# Designing a minibinder for a DUF6314 protein

The target is a DUF6314 domain-containing protein from Ignavibacteria, or possibly one domain of it.

Target sequence: MNSNLKYLISKLEKVKRLNFKVSHPNPSLNIHLNCKLEVSRPDDSSIITEELGDWVNNYGQKVNSKNIYMWTAHNNSILKLAHLRFGEKKPIFLVNFYNEKNNLWKSLKPYICEQDLYHAELVIAPTNIKLTWNIKTPKHAYSITSTYYS

Starting binder: MFPFPPFAFPPLAMDFEISDGDNAIRVSIWFDPDKKKYRVEFERRDGSKEVRYYTRDEVEELVREILFGPR

Structure prediction before any mutation:
Amino acid sequence: MNSNLKYLISKLEKVKRLNFKVSHPNPSLNIHLNCKLEVSRPDDSSIITEELGDWVNNYGQKVNSKNIYMWTAHNNSILKLAHLRFGEKKPIFLVNFYNEKNNLWKSLKPYICEQDLYHAELVIAPTNIKLTWNIKTPKHAYSITSTYYS
Amino acid sequence: MFPFPPFAFPPLAMDFEISDGDNAIRVSIWFDPDKKKYRVEFERRDGSKEVRYYTRDEVEELVREILFGPR
Repeated sequence: MNSNLKYLISKLEKVKRLNFKVSHPNPSLNIHLNCKLEVSRPDDSSIITEELGDWVNNYGQKVNSKNIYMWTAHNNSILKLAHLRFGEKKPIFLVNFYNEKNNLWKSLKPYICEQDLYHAELVIAPTNIKLTWNIKTPKHAYSITSTYYS
Repeated sequence: MFPFPPFAFPPLAMDFEISDGDNAIRVSIWFDPDKKKYRVEFERRDGSKEVRYYTRDEVEELVREILFGPR
């Protein structure tokens, strides 16, 4: 496993919370949430992160949300990201992250949903990891940023 | 219709639980590539489930209502 991938994995396994932010041209769609994280290691090459959201909407209703991802070291140089809606044995592939340089990782192929393209990048900073999804639809471009903190 | 793209979805295929006093509904959303629509499961406290297939625009509106409530 190359040293940049080892470093990224060592940072990911220590995250404890995240800040989730949507940056959309329509300001009514911009949200900013703090979420709890649960992190586990099913094996030496994989990390599972469970993102748990909790808030109260404008109706006064309590809303909880959950997203479960698996990050897998692959071919000594790739970090694979998948969603675990159907459990650890049936991951849903999203993107491969490639090390562009130093602390910057990019997906070269986007995740594709209908006509929407989701390009991802990871930036590792001393105090956080920033995952940015750049989303292009037929009509708009916007971004979603998850900032992971130890 | 415009300017609303899919909000955070995917890769945030999601389970929500929405509660209001003693009432709770679980909403599970994921894209079904065979139907080319989003499968949305509503599960009530008594365990009954309702399944509906939504377009992207319908899911965007549903998720917006879950997160923010009506405007």

Every verdict on binding rests on a predicted interface: structures and rankings alike are computed, not measured.

## 1. What do E17L, S19T and F31Y do to the starting design?

The candidate ranks higher and becomes the best design so far. Binder positions 17 and 19, in the first strand, keep their backbone hydrogen bonds with target Asn64 and Lys62. In the second strand, Tyr31 lies against target Cys113 and Glu114 as Phe31 did, and adds a hydrogen bond to Glu114. That bond may help, but the pose also shifts, bringing binder Leu12 against target Leu94.

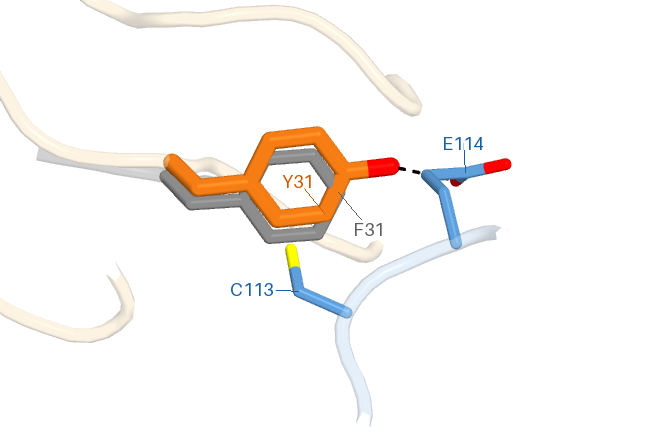
F31Y beside target Cys113 and Glu114, with the old side chain gray, the new one orange and target residues blue. These views use one predicted model apiece and draw its polar contacts as dashes; only those that persist from model to model count as bonds in the text.

## 2. How do D15L, L17A and R56K fare?

Together they rank lower and are dropped. Binder strand positions 15 and 17 still pair with the backbone of target Lys66 and Asn64. In the helix, Lys56 keeps the salt bridge to target Asp116 but lacks arginine's close packing there. As the pose moves, binder Phe16 gains target Trp55, while Leu12 leaves target Tyr69 and Leu94. The lost packing may outweigh the gain.

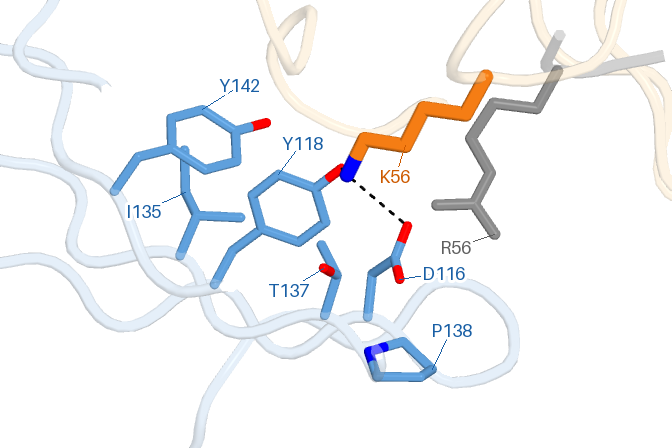
R56K with target Asp116, Tyr118, Thr137 and Tyr142.

## 3. What follows from D15E and T19Y?

This pair ranks lower, so it is set aside. Binder Asp15 and Thr19 pair with the backbone of target Lys66 and Lys62, but the candidate has no reliable predicted pose, so its contacts cannot explain the result.

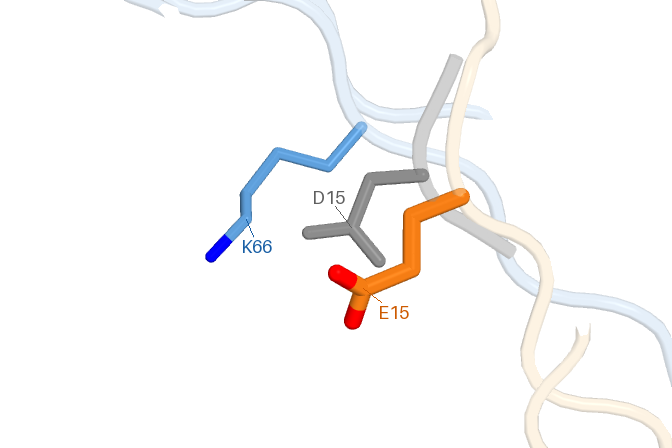
D15E with target Lys66.

## 4. What about D15E with F7V and F9L?

The ranking stays about level, and the changes are not kept. Binder Glu15 retains the backbone bond to target Lys66 and adds a salt bridge to it. In the binder's opening loop, position 7 trades a faint contact with target Val22 for one with Ile31, and Leu9 begins to graze target Tyr118, Ile135, Tyr142 and Ile144. Glutamate seems tolerable at 15, which casts suspicion on T19Y in the previous candidate.

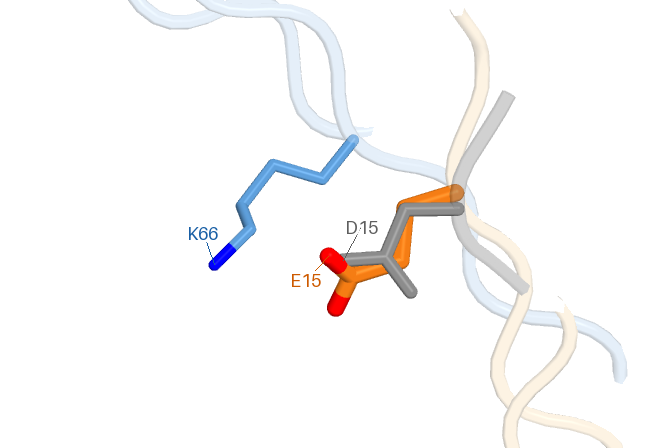
D15E beside target Lys66.

## 5. Where do A8L and F68L leave the design?

It ranks higher, and both changes carry forward. Binder Ala8, in the loop, rests on target Tyr142. In a shifted pose, Leu8 instead nestles against target Tyr111, Tyr118 and Trp133, with a backbone hydrogen bond to Tyr118. A larger hydrophobic side chain plausibly suits this aromatic patch, and neighbouring loop residues gain contacts too. In the helix, Leu68 preserves phenylalanine's contact with target Ile31 and its backbone bonds to Asn58.

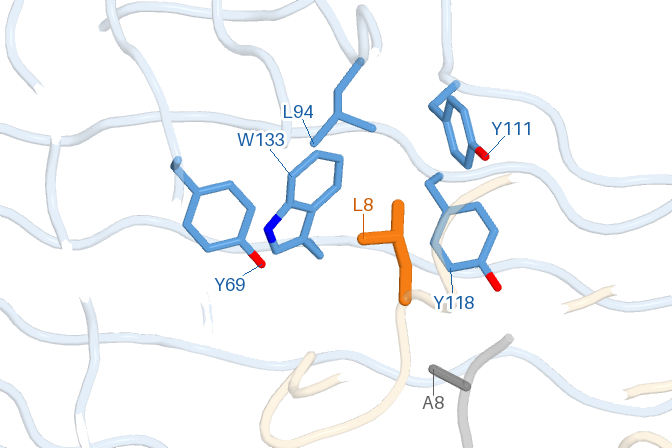
A8L, with the old binder laid onto the new pose, near target Tyr111, Tyr118 and Trp133.

## 6. What is the effect of I18V and L67V?

The candidate ranks higher and is the new best design so far. Binder Val18, in the first strand, still touches target Gln61. In the helix, Val67 keeps its packing and backbone bond with target Trp55 but gives up leucine's contacts with Ile31 and Leu33. The pose shifts, and the loop loses more contacts than it gains. Smaller side chains may let the binder settle better, though the contacts do not show why.

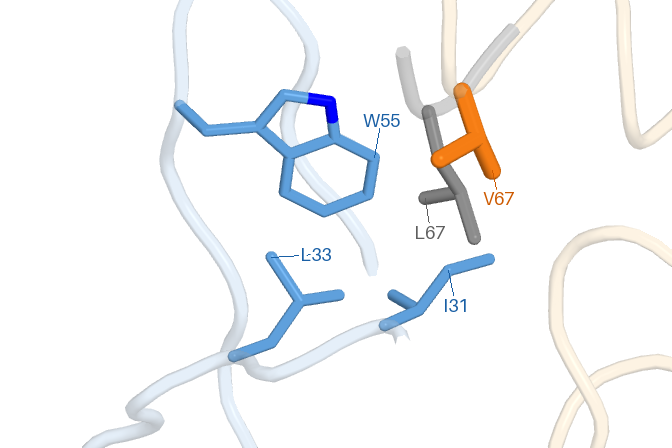
L67V beside target Ile31, Leu33 and Trp55.

## 7. How does the design respond to F2M, Y31N and P70L?

It ranks lower, and the changes are discarded. Binder Asn31 only brushes target Cys113 and Glu114, losing tyrosine's packing and hydrogen bond, probably because it is too short. Near the binder's C-terminus, Leu70 only grazes target Asn58 and Tyr59, whereas proline sits against the Tyr59 ring. Either loss could matter. Loop position 2 makes no lasting contact before or after.

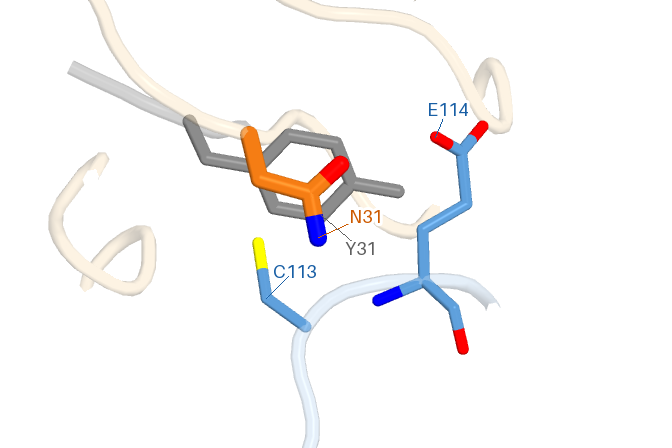
Y31N beside target Cys113 and Glu114.

## 8. What happens with A13E, D20N and V67I?

This combination ranks far lower and is abandoned. In the binder loop, Ala13 fits against target His83 and Arg85, with a backbone bond to His83. Glu13 loses all this and merely skims target Asn67, suggesting that a long, charged side chain fits poorly here. Binder Asn20 keeps the strand's contact with target Gln61, and helix residue Ile67 adds target Leu33 to its Trp55 contacts. The pose shifts too, so the cause is uncertain.

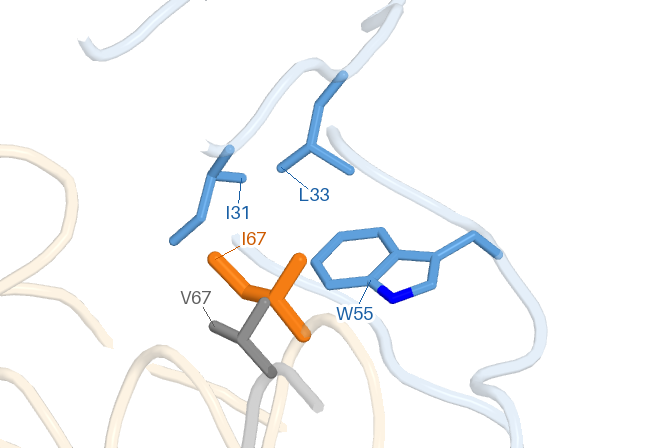
V67I beside target Ile31, Leu33 and Trp55.

## 9. What comes of M1H, P3T and P11A?

The ranking hardly moves, and the best design so far stands. All three changes lie in the binder's opening loop. Position 1 stays free, Thr3 just reaches target Ile31, and Ala11 loosens proline's contact with target Tyr111. That contact seems dispensable, unless new packing between binder Arg56 and target Asp116 compensates.

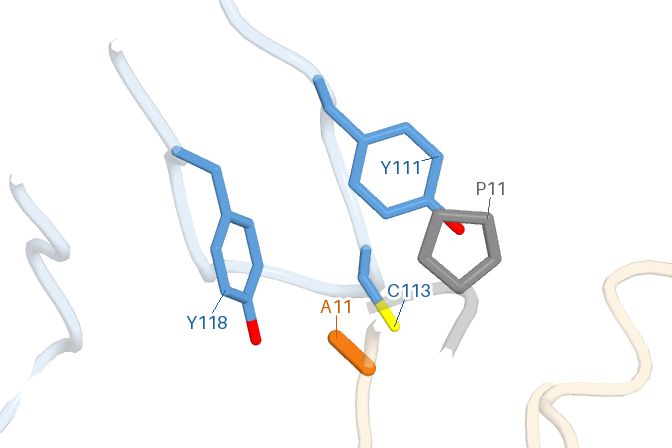
P11A, with the old binder laid onto the new pose, near target Tyr111, Cys113 and Tyr118.

## 10. How do F2E, F9L and L12G compare?

This candidate ranks higher, so all three loop changes are kept. Binder Leu12 has only a faint contact with target His83, whereas Gly12 makes a backbone hydrogen bond to it. Glycine's flexibility may let the loop approach more closely. Leu9 touches target Ile144 more lightly than phenylalanine did, and position 2 remains free. Binder Leu68 also regains contact with target Ile31, so Gly12 cannot take sole credit.

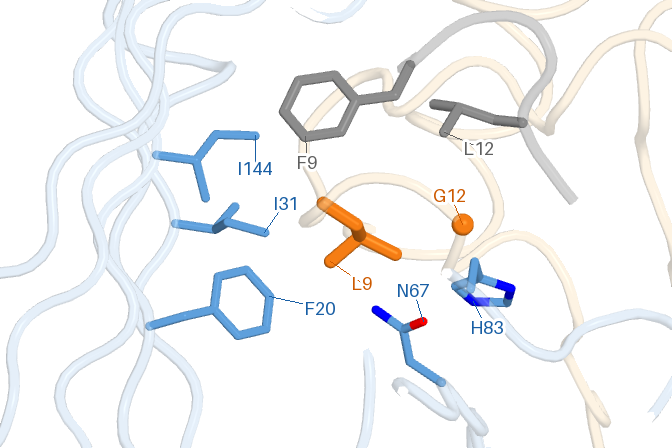
F9L and L12G, with the old binder laid onto the new pose, near target Phe20, Ile31, His83 and Ile144.

## 11. What do M1L, P3M and R56H bring?

They rank lower and are not adopted. Binder loop positions 1 and 3 stay clear of the target. In the helix, His56 replaces arginine's salt bridge to target Asp116 with a hydrogen bond. Histidine is shorter and mostly neutral, so it probably suits this acidic site less well. In the shifted pose, binder Glu60 bonds to target His140, but Leu68 loses a backbone bond to target Asn58.

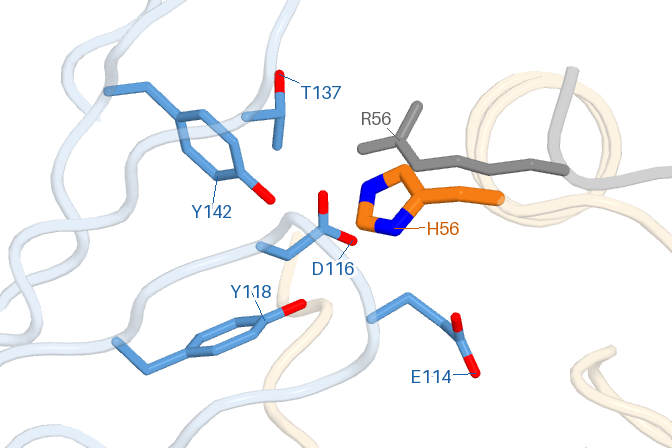
R56H with target Glu114, Asp116 and Tyr118.

## 12. Where does a candidate with F7W, D20K and Y38F land?

It ranks about the same, and nothing carries forward. Unlike Phe7, binder Trp7 engages the target from the loop, hydrogen-bonding to Asp116 and, through its backbone, to Tyr142. Strand residue Lys20 keeps target Gln61 and adds packing and a hydrogen bond with Tyr59. In the third strand, Phe38 loses a slight contact with target Cys113. Added contacts evidently do not guarantee better predicted binding.

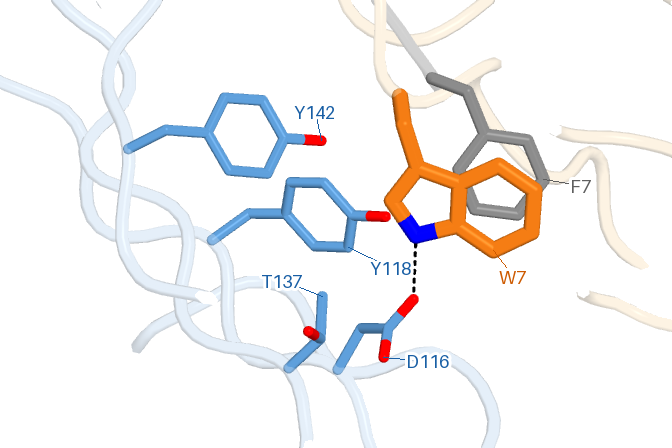
F7W with target Asp116, Tyr118, Thr137 and Tyr142.

## 13. What is the result of M1S, F7G and V67L?

The candidate ranks far lower and is dropped. Binder loop positions 1 and 7 have no stable target contact either way. Helix residue Leu67 keeps its contacts with target Trp55 and also reaches Ile31. The contacts do not explain so large a fall. Leucine may crowd this site, though earlier designs carried it, or Gly7 may make the loop too floppy.

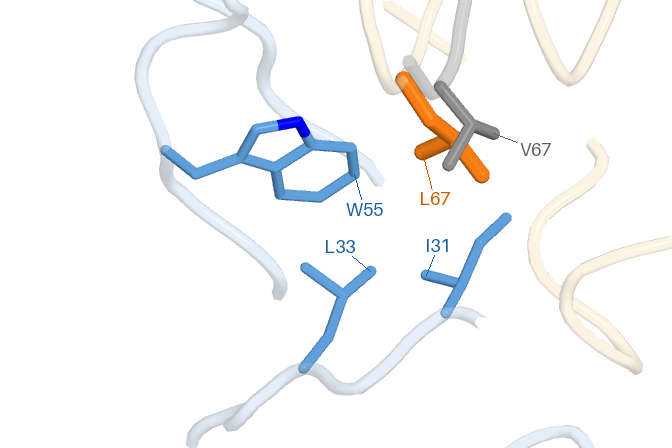
V67L beside target Ile31, Leu33 and Trp55.

## 14. How do F4V, D57V and E65Y play out?

These changes rank lower and are left behind. Binder Val4, in the loop, gains a contact with target Cys113 that Phe4 lacks. In the helix, position 57 stays off the target and position 65 still only brushes target Asn57. The contacts offer no explanation, though removing two acidic residues might affect the helix itself.

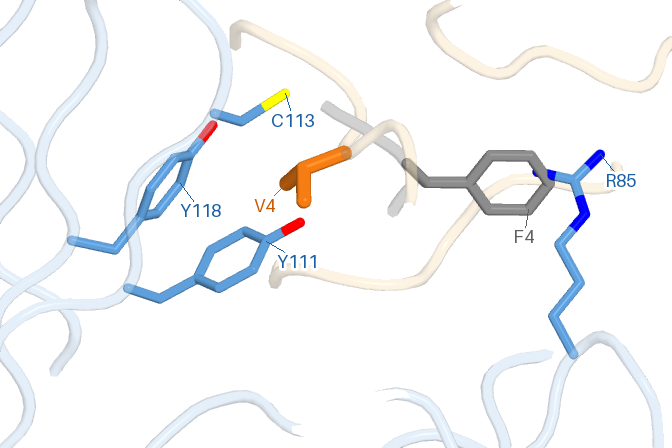
F4V with target Arg85, Tyr111, Cys113 and Tyr118.

## 15. What do D15G, F16V and D57N do?

The design ranks far lower with them, so they are rejected. Binder Gly15 loses aspartate's backbone pairing with target Lys66 and its salt bridge to Arg85. Val16 only skims target Val63 and Asn64, whereas phenylalanine lies against Trp55 and Ser65. Binder Met14 takes over the Lys66 pairing, suggesting that the strand slips once these anchors go. In the helix, Asn57 just grazes target Lys139.

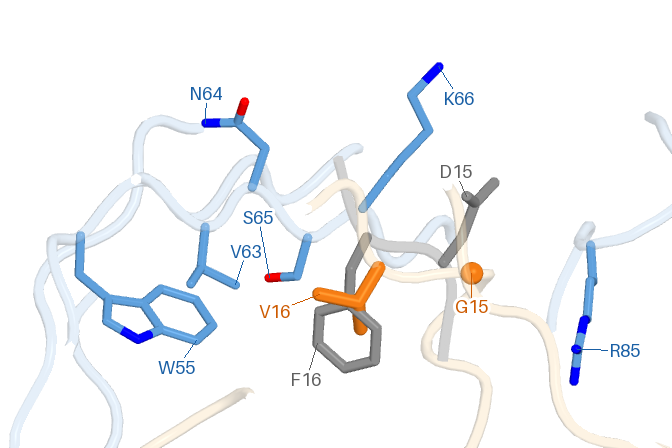
F16V and D15G with target Trp55, Ser65, Lys66 and Arg85.

## 16. What happens with P11K, Y31G and R56E?

This candidate ranks far lower and goes no further. Binder Gly31 has no side chain to lie against or hydrogen-bond with target Glu114. Glu56 loses the salt bridge to target Asp116 and would be expected to repel it. Loop position 11 makes no lasting contact either way. The pose shifts, and losing both links to this acidic patch is the likeliest cause.

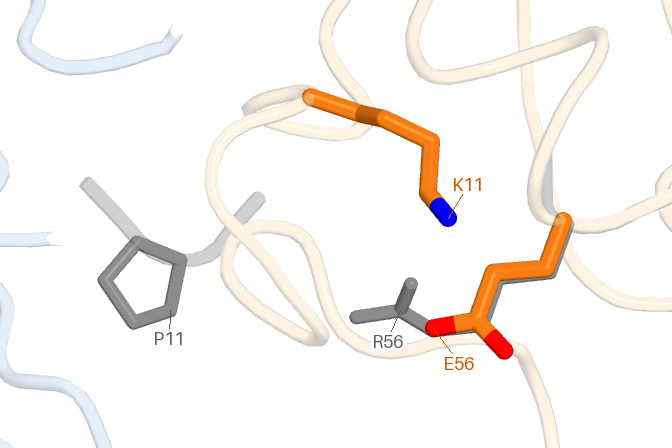
P11K and R56E, with the old binder laid onto the new pose and no target residue close enough to draw.

## 17. How do P6Y, P10Y and S28Y fare?

The ranking is essentially unchanged, and they are not kept. Binder Pro6, Pro10 and Ser28 only graze the target. In the loop, Tyr6 now meets target Leu29, while Tyr10 lies against target Phe20, Asn67, Tyr69 and Ile144 and hydrogen-bonds to Glu51 and Ser146. Strand residue Tyr28 bonds to the backbone of target Arg85. However, the pose shifts and binder Tyr31 loses its bond to target Glu114, which may offset these gains.

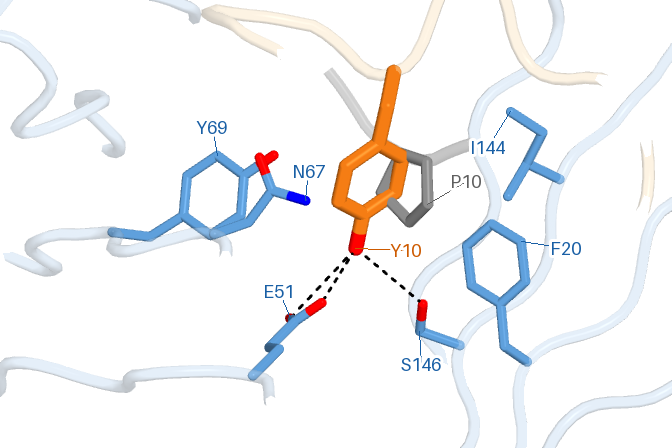
P10Y with target Phe20, Glu51, Asn67, Tyr69, Ile144 and Ser146.

## What the predictions favor

The best design overall is candidate 10, which ranks far higher than the start and has a confidently predicted interface. It carries F2E, A8L, F9L, L12G, E17L, I18V, S19T, F31Y, L67V and F68L.

Final binder: MEPFPPFLLPPGAMDFLVTDGDNAIRVSIWYDPDKKKYRVEFERRDGSKEVRYYTRDEVEELVREIVLGPR

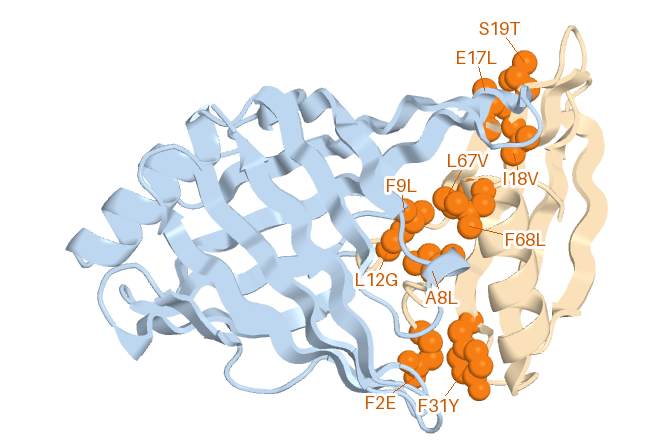
The final complex, with the target pale blue, the binder pale orange and side chains that differ from the start as orange spheres.

Since changes always came in groups, preferences at single positions are inferences. The predictions favor a binder strand whose positions 15, 17 and 19 pair with the backbone of target Lys66, Asn64 and Lys62. An acidic residue at 15 can bridge to a nearby positive charge, and an aromatic at 16 covers target Trp55 and Ser65. Small residues at 12 and 13 appear to suit the approach to target His83.

At the target's acidic patch, the predictions favor Tyr31 against Glu114 and Arg56 against Asp116, while binder Trp30, never varied, covers target Arg85 and Phe86. Toward the end of the helix, hydrophobic Ile66, Val67 and Leu68 meet target Val63, Trp55 and Ile31, and Pro70 rests on target Tyr59.

The changes to avoid are those seen in lower-ranking candidates: stripping the side chains at 15 and 16, shrinking 31, replacing Arg56, putting glutamate at 13 or tyrosine at 19, and enlarging Val67. Extra contacts alone are no reason to expect tighter predicted binding.